# Designing a minibinder against a PqqD family protein

A phenylalanine ring lies on the strands that form this binding site, with a tyrosine, several aliphatic side chains and charged residues nearby. It belongs to the target, a PqqD family protein from Streptosporangiales, shown here as a sequence that may be one domain of the protein.

Target: MDLQHFPIREKEVRAYRVDGKTILFRYLDRYQTNEVGGFIVARCDARHTVDDIVLSLMERYEIDRERALGAVTGFLRDMRAKGFLRLTDKNEA

Starting minibinder, 63 residues: MSEEEEELIKRAIRLHDEIVDLVKKIKERGYGEFPREEIAYLESLQDELEEVFDKLEEIEEEQ

Predicted starting complex, target first:
Amino acid sequence: MDLQHFPIREKEVRAYRVDGKTILFRYLDRYQTNEVGGFIVARCDARHTVDDIVLSLMERYEIDRERALGAVTGFLRDMRAKGFLRLTDKNEA
Amino acid sequence: MSEEEEELIKRAIRLHDEIVDLVKKIKERGYGEFPREEIAYLESLQDELEEVFDKLEEIEEEQ
Repeated sequence: MDLQHFPIREKEVRAYRVDGKTILFRYLDRYQTNEVGGFIVARCDARHTVDDIVLSLMERYEIDRERALGAVTGFLRDMRAKGFLRLTDKNEA
Repeated sequence: MSEEEEELIKRAIRLHDEIVDLVKKIKERGYGEFPREEIAYLESLQDELEEVFDKLEEIEEEQ
């Protein structure tokens, strides 16, 4: 996974926060993630690199880079495989 | 988060569940059938869900 790429939600995906959880809706799929996953999804906006998200997670949860990197990249791979997000090589701000 | 926002999300979940179930039932009928009444109902559920999403987006833009 290229740490300088920008995660972005797929355009048909809607995400809403409920009680510290985030629910992702896609046409025939729905997924609920925990607080950490919601934190990551909120930054899948084509303005943060994967590495930016890793650094943010390290600061927010006071964990080392190895643990943050594993959590972020594992989550992004899973969500990409499910069709909820993609990675782009461009800042789309 | 407001009670209105929470209620809309719960409604979106229920509508989405019904849409997924209905699409599954339509697919299980096999090819050669055209269940016009069920398609119309599916379309009405999709329209309803879109309206709920529009309302949620309006609320979040105001925050």

All structures and changes in binding described here are computed, not measured.

The binder lays two helices against the site. From helix 1, A12, I13 and H16 meet that phenylalanine, target F25, while I9 rests on target Y16 and V18. Binder H16 also hydrogen-bonds to the target backbone, and binder D17 pairs with target R30. From helix 2, F53 touches target R14, Y16 and F25, while E50 and E57 form salt bridges with target R14.

Each candidate is built on and compared with the reference, the best design so far. Mutations always refer to the binder.

## V23N

What happens when a valine on helix 1 becomes a polar asparagine?

Prediction: V23N is expected to be tolerated, and the starting design remains the reference. Asparagine leans on target L28 as valine does, so this contact seems not to require a hydrophobic side chain. Elsewhere, binder M1 reaches target R17, and binder H16 loses its hydrogen bond to target R30.

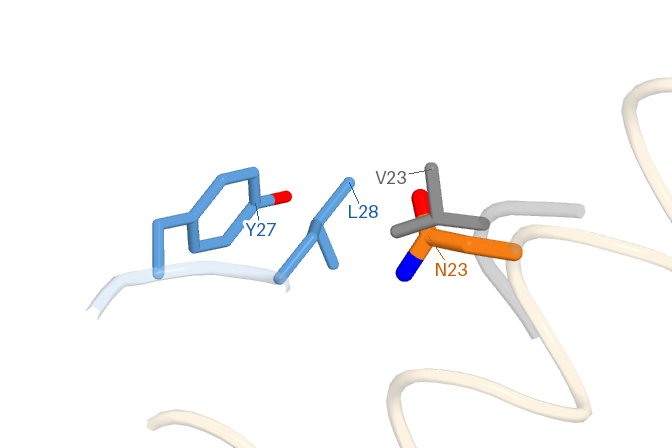
V23N beside target Y27 and L28, with the old side chain gray, the new one orange and target residues blue. These views use one predicted model apiece and draw its polar contacts as dashes; a bond that most other predictions lack is treated as absent in the text.

## I9M and E50I

How does the binder fare with a flexible methionine at 9 and an isoleucine replacing the acid at 50?

Prediction: This candidate is expected to be a weaker binder and is set aside. In the reference, I9 sits against target Y16 and V18, and E50 pairs with target R14. The mutant cannot be placed reliably on the target, so no new contacts explain the loss or single out either mutation.

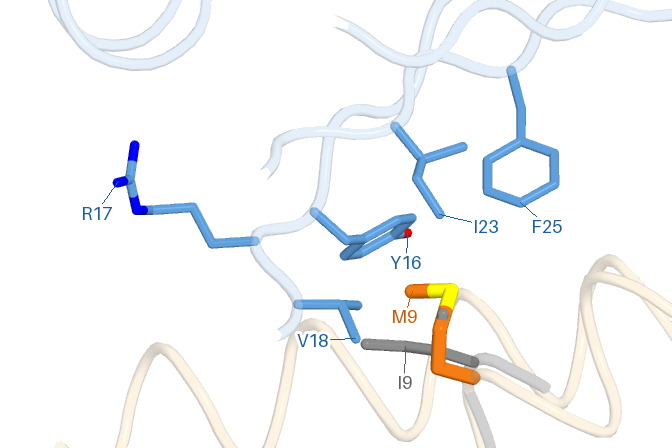
I9M with target Y16, R17, V18, I23 and F25.

## E57D

Does it matter if an acid on helix 2 is one carbon shorter?

Prediction: E57D is predicted to bind better and becomes the reference. Aspartate keeps the salt bridge to target R14 and adds both packing and a hydrogen bond with target Y16. The shorter chain probably holds its carboxylate where it can serve both partners. Meanwhile, binder E6 is no longer close to the like-charged target D19, and binder I13 loses contact with target I23.

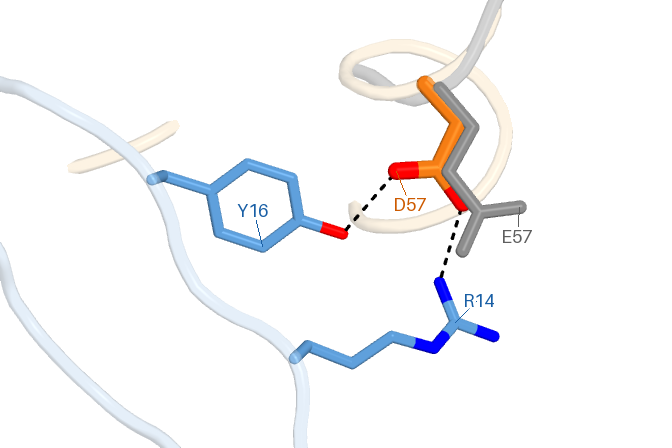
E57D with target R14 and Y16.

## K10Y and L56I

What follows from a tyrosine at 10, together with a swap of leucine for its isomer at 56?

Prediction: The pair is predicted to be advantageous, and both mutations carry forward. Binder K10 has no lasting partner, whereas Y10 lies against target V18 and hydrogen-bonds to target D19. Position 56 touches target Y16 either way. A ring with a hydroxyl suits a hydrophobic residue next to an acid, although neither mutation is tested alone. Binder E6 now touches target V18 and is again near D19, while binder H16 loses its hydrogen bond to target R30.

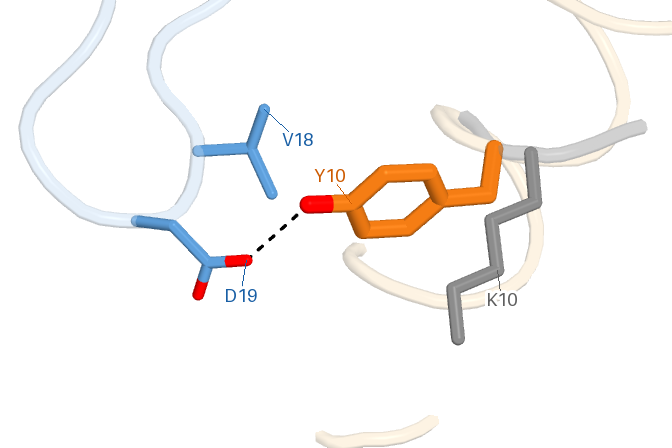
K10Y with target V18 and D19.

## V20A and D57E

What if position 20 shrinks to alanine while 57 returns to glutamate?

Prediction: The candidate is predicted to bind worse, so the reference stands. Alanine only grazes target L28, which valine packs against. Glutamate retains the salt bridge to target R14 and the hydrogen bond to target Y16. Lost packing may contribute, but so may the reversal of a favorable mutation.

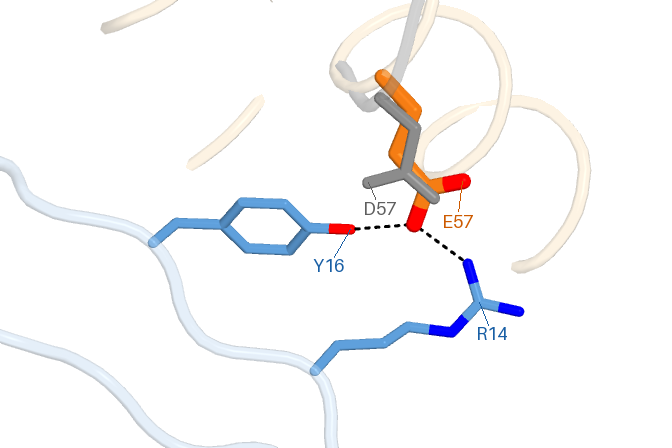
D57E with target R14 and Y16.

## D17S and E50Q

How does the interface respond when two acids become neutral polar residues?

Prediction: Binding is expected to stay about the same, and neither mutation is kept. At 17, a hydrogen bond replaces the salt bridge to target R30, and binder H16 regains its own hydrogen bond to that arginine. At 50, the salt bridge to target R14 fades to a faint contact. The new hydrogen bonds may compensate, or these salt bridges may add little.

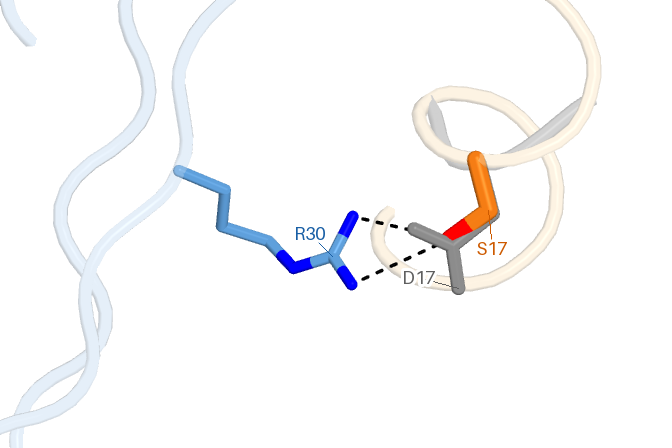
D17S with target R30.

## A12V and F53L

What comes of enlarging alanine 12 to valine and trading the ring at 53 for leucine?

Prediction: This candidate is expected to be a far weaker binder and is dropped. In the reference, both positions touch target F25, and F53 also meets target R14 and Y16. No dependable bound arrangement emerges for the mutant. Crowding by valine and loss of the aromatic surface are both plausible, but cannot be separated here.

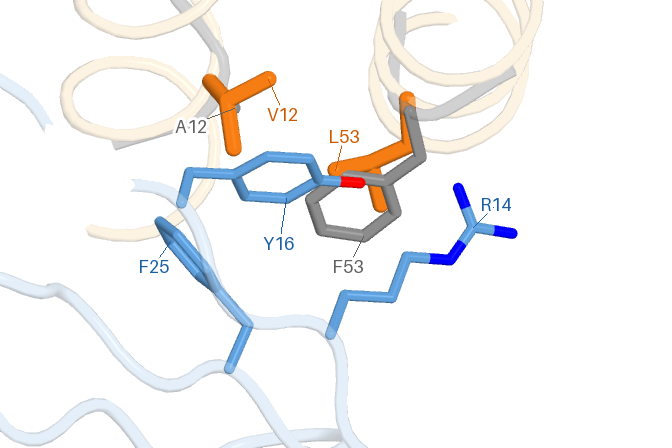
F53L and A12V with target R14, Y16 and F25.

## E6A and V23M

What is the effect of removing the charge at 6 and lengthening the side chain at 23?

Prediction: Together they are predicted to be neutral, leaving the reference unchanged. Alanine removes an acid from beside target D19 but gives up most of the contact with target V18. Methionine only brushes target Y27 and L28, where valine rests on L28. Reduced repulsion and poorer packing may cancel.

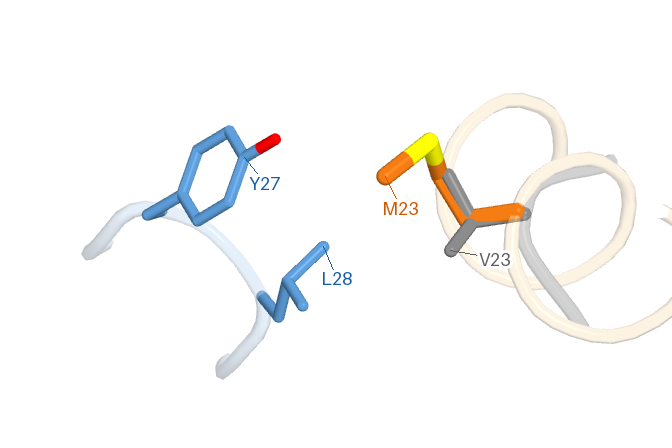
V23M with target Y27 and L28.

## E6R

What if the charge at 6 is reversed?

Prediction: E6R is expected to be a stronger binder and takes over as the reference. Glutamate touches target V18 but puts a negative charge near target D19, whereas arginine forms a salt bridge with D19. Binder Y10 also gains packing against that aspartate. Turning repulsion into attraction is the likely benefit.

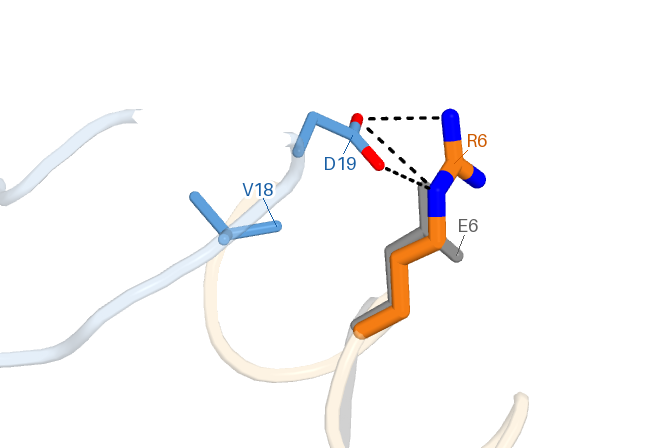
E6R with target V18 and D19.

## E50Q

How does glutamine at 50 behave on its own?

Prediction: The mutation is predicted to be tolerated, but is not adopted. Glutamine scarcely reaches target R14, and the arginine loses its salt bridges to both position 50 and binder D54, another partner in the current reference. Binder D57 still pairs with it, which may be enough.

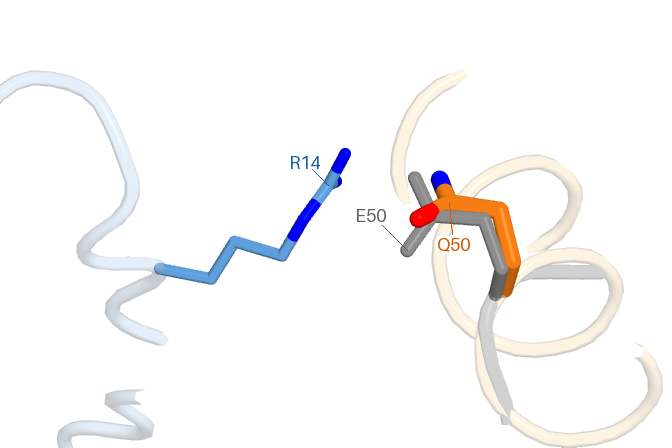
E50Q with target R14.

## V23W and F53E

What happens with a bulky tryptophan at 23 and an acid at 53?

Prediction: The combination is predicted to be damaging and is discarded. Tryptophan keeps valine's contact with target L28. Glutamate touches target R14 and hydrogen-bonds to target Y16, but lacks phenylalanine's packing on Y16 and F25.

Contacts along helix 1 shift too. Binder A12 moves from target F25 to Y16, binder H16 gains target Y16 but loses its bond to the backbone of target Y27, and binder I13 leaves target R30. A charge in this aromatic patch probably disturbs the fit, though tryptophan may share the blame.

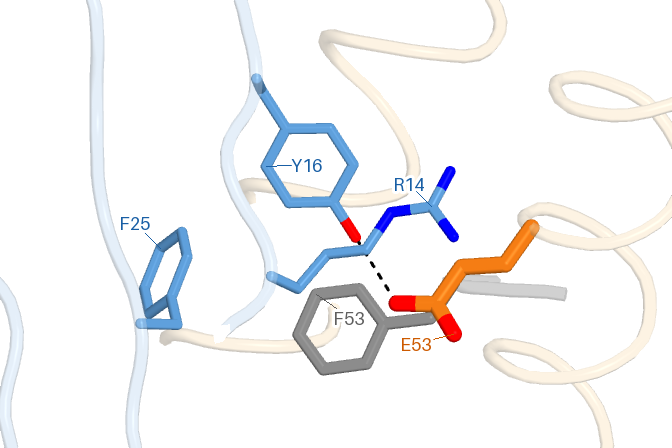
F53E with target R14, Y16 and F25.

## E50L

Does a hydrophobic leucine at 50 change the picture?

Prediction: E50L is predicted to bind about as well as the reference, which stays. Like glutamine, leucine makes little contact with target R14, and the salt bridges from binder positions 50 and 54 disappear. The charge at 50 again looks dispensable.

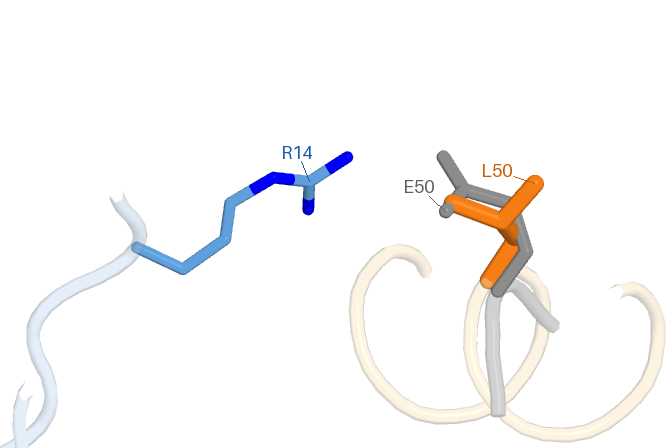
E50L with target R14.

## M1Q and R36A

What do glutamine at the amino terminus and alanine at 36 on helix 2 bring?

Prediction: No appreciable change in binding is expected, and neither is retained. Position 1 exchanges packing on target V18 for a hydrogen bond to the backbone of target R17, perhaps an even trade. Position 36 makes no persistent contact with the target in either form.

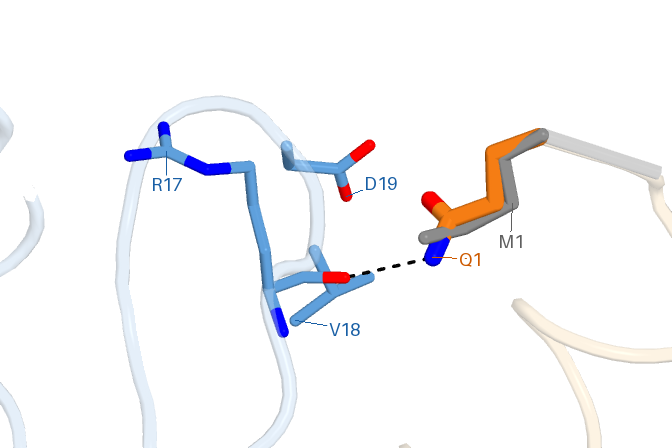
M1Q with target R17, V18 and D19.

## R6N and D57N

How does the design respond to asparagine at both 6 and 57?

Prediction: It is predicted to bind worse, and the reference holds. Binder N6 only skims target V18 and D19, losing arginine's salt bridge. Binder N57 keeps the hydrogen bond to target Y16 but cannot form a salt bridge with target R14, and binder D54 loses its bridge as well. Lost charge pairing is the likely cause, with each mutation's share unknown.

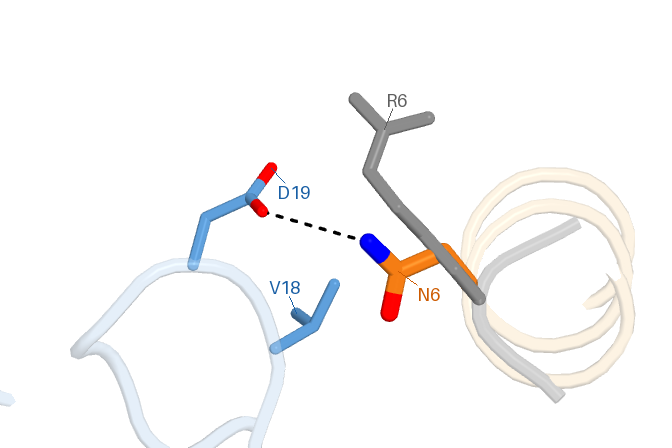
R6N with target V18 and D19.

## I9L

Does moving the branch point of the side chain at 9 make a difference?

Prediction: I9L is expected to be a weaker binder and is not kept. Leucine preserves the contacts with target Y16 and V18 and even reaches target F25. However, binder Y10 stops packing on target D19, and binder H16 leaves target L28 while gaining a hydrogen bond to target R30. The contacts give no clear explanation, though isoleucine's shape may seat the helix better.

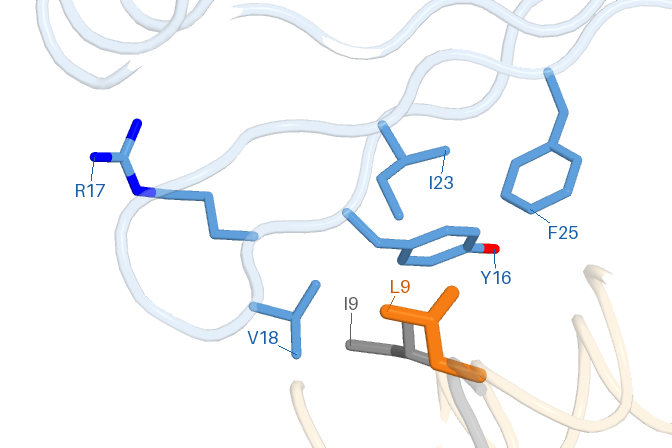
I9L with target Y16, R17, V18, I23 and F25.

## Q46R

What does arginine do in place of glutamine 46 on helix 2?

Prediction: Q46R is predicted to be neutral, so glutamine stays. In the reference it makes only slight contact with target Y27, whereas arginine lies against that residue. Extra contact with this loop apparently adds little.

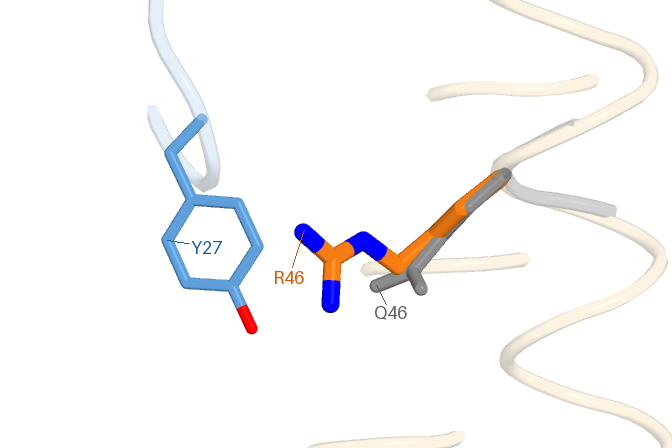
Q46R with target Y27.

## V20L

What if valine 20 grows into leucine?

Prediction: The candidate is expected to bind much like the reference and does not replace it. Both side chains rest on target L28. Binder H16 gains a hydrogen bond to target R30 but loses its contact with L28 and its bond to the backbone of target D29, changes that may offset one another.

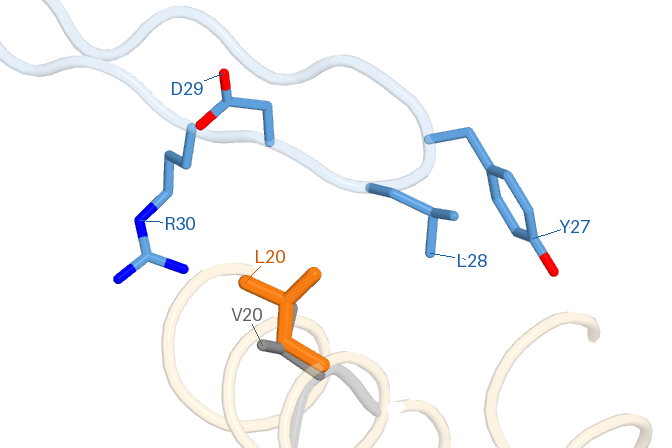
V20L with target Y27, L28, D29 and R30.

## F53I

How does isoleucine compare with phenylalanine at 53?

Prediction: F53I is predicted to bind far worse and is rejected. Phenylalanine spans target R14, Y16 and F25, but isoleucine hardly reaches the first two and misses F25. The salt bridges from binder E50 and D54 to target R14 also vanish. Since losing those is tolerated in other candidates, the missing ring is the likelier cause, consistent with the losses in the candidates carrying leucine or glutamate here.

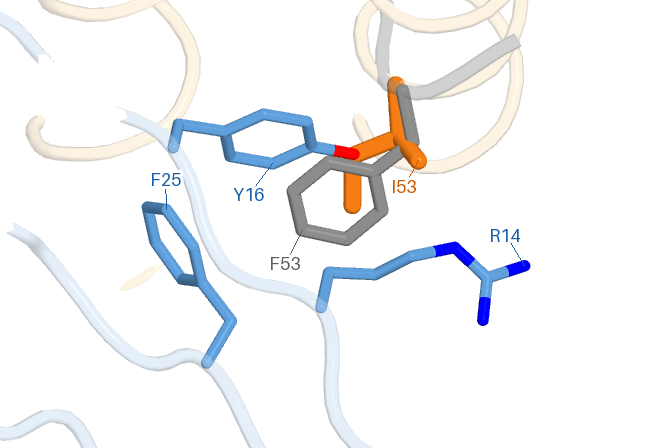
F53I with target R14, Y16 and F25.

## The design with E6R, K10Y, L56I and E57D

The best design overall is the reference established by E6R. It carries these four mutations, has a confidently modelled interface and is predicted to bind far better than the start.

Final sequence: MSEEERELIYRAIRLHDEIVDLVKKIKERGYGEFPREEIAYLESLQDELEEVFDKIDEIEEEQ

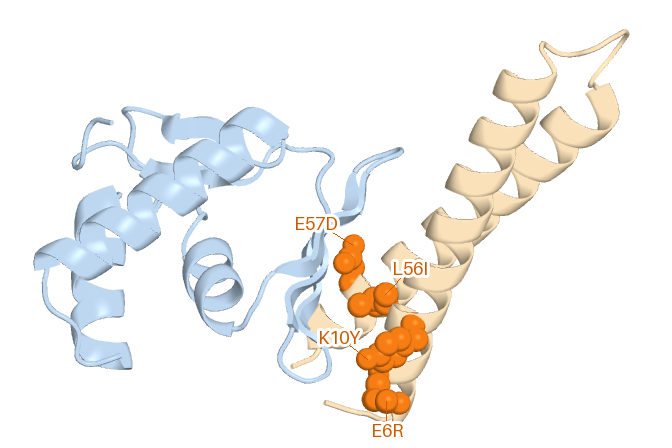
The final complex, with the target pale blue, the binder pale orange and the side chains changed from the start as orange spheres.

## What this target wants from a binder

The predictions favor a closely fitted hydrophobic center over target Y16, V18 and F25. On the binder, that means a phenylalanine ring at 53 and isoleucine at 9, supported in the model by a small A12 and by I13 and I56. Binder H16 hydrogen-bonds to the target backbone, although no mutation tests its importance.

Around that center, they favor complementary polar groups: a short acid at binder 57 for target R14 and Y16, and arginine at binder 6 for target D19. Tyrosine at binder 10, favored together with I56, reaches both target V18 and D19. Binder positions 20, 23, 46 and 50 accept some substitutions without predicted gain, as do 1, 17 and 36 in paired mutations.

The predictions argue against replacing the ring at 53 with an aliphatic or acidic side chain, reshaping the isoleucine at 9, placing an acid beside target D19, or neutralizing binder positions 6 and 57 together.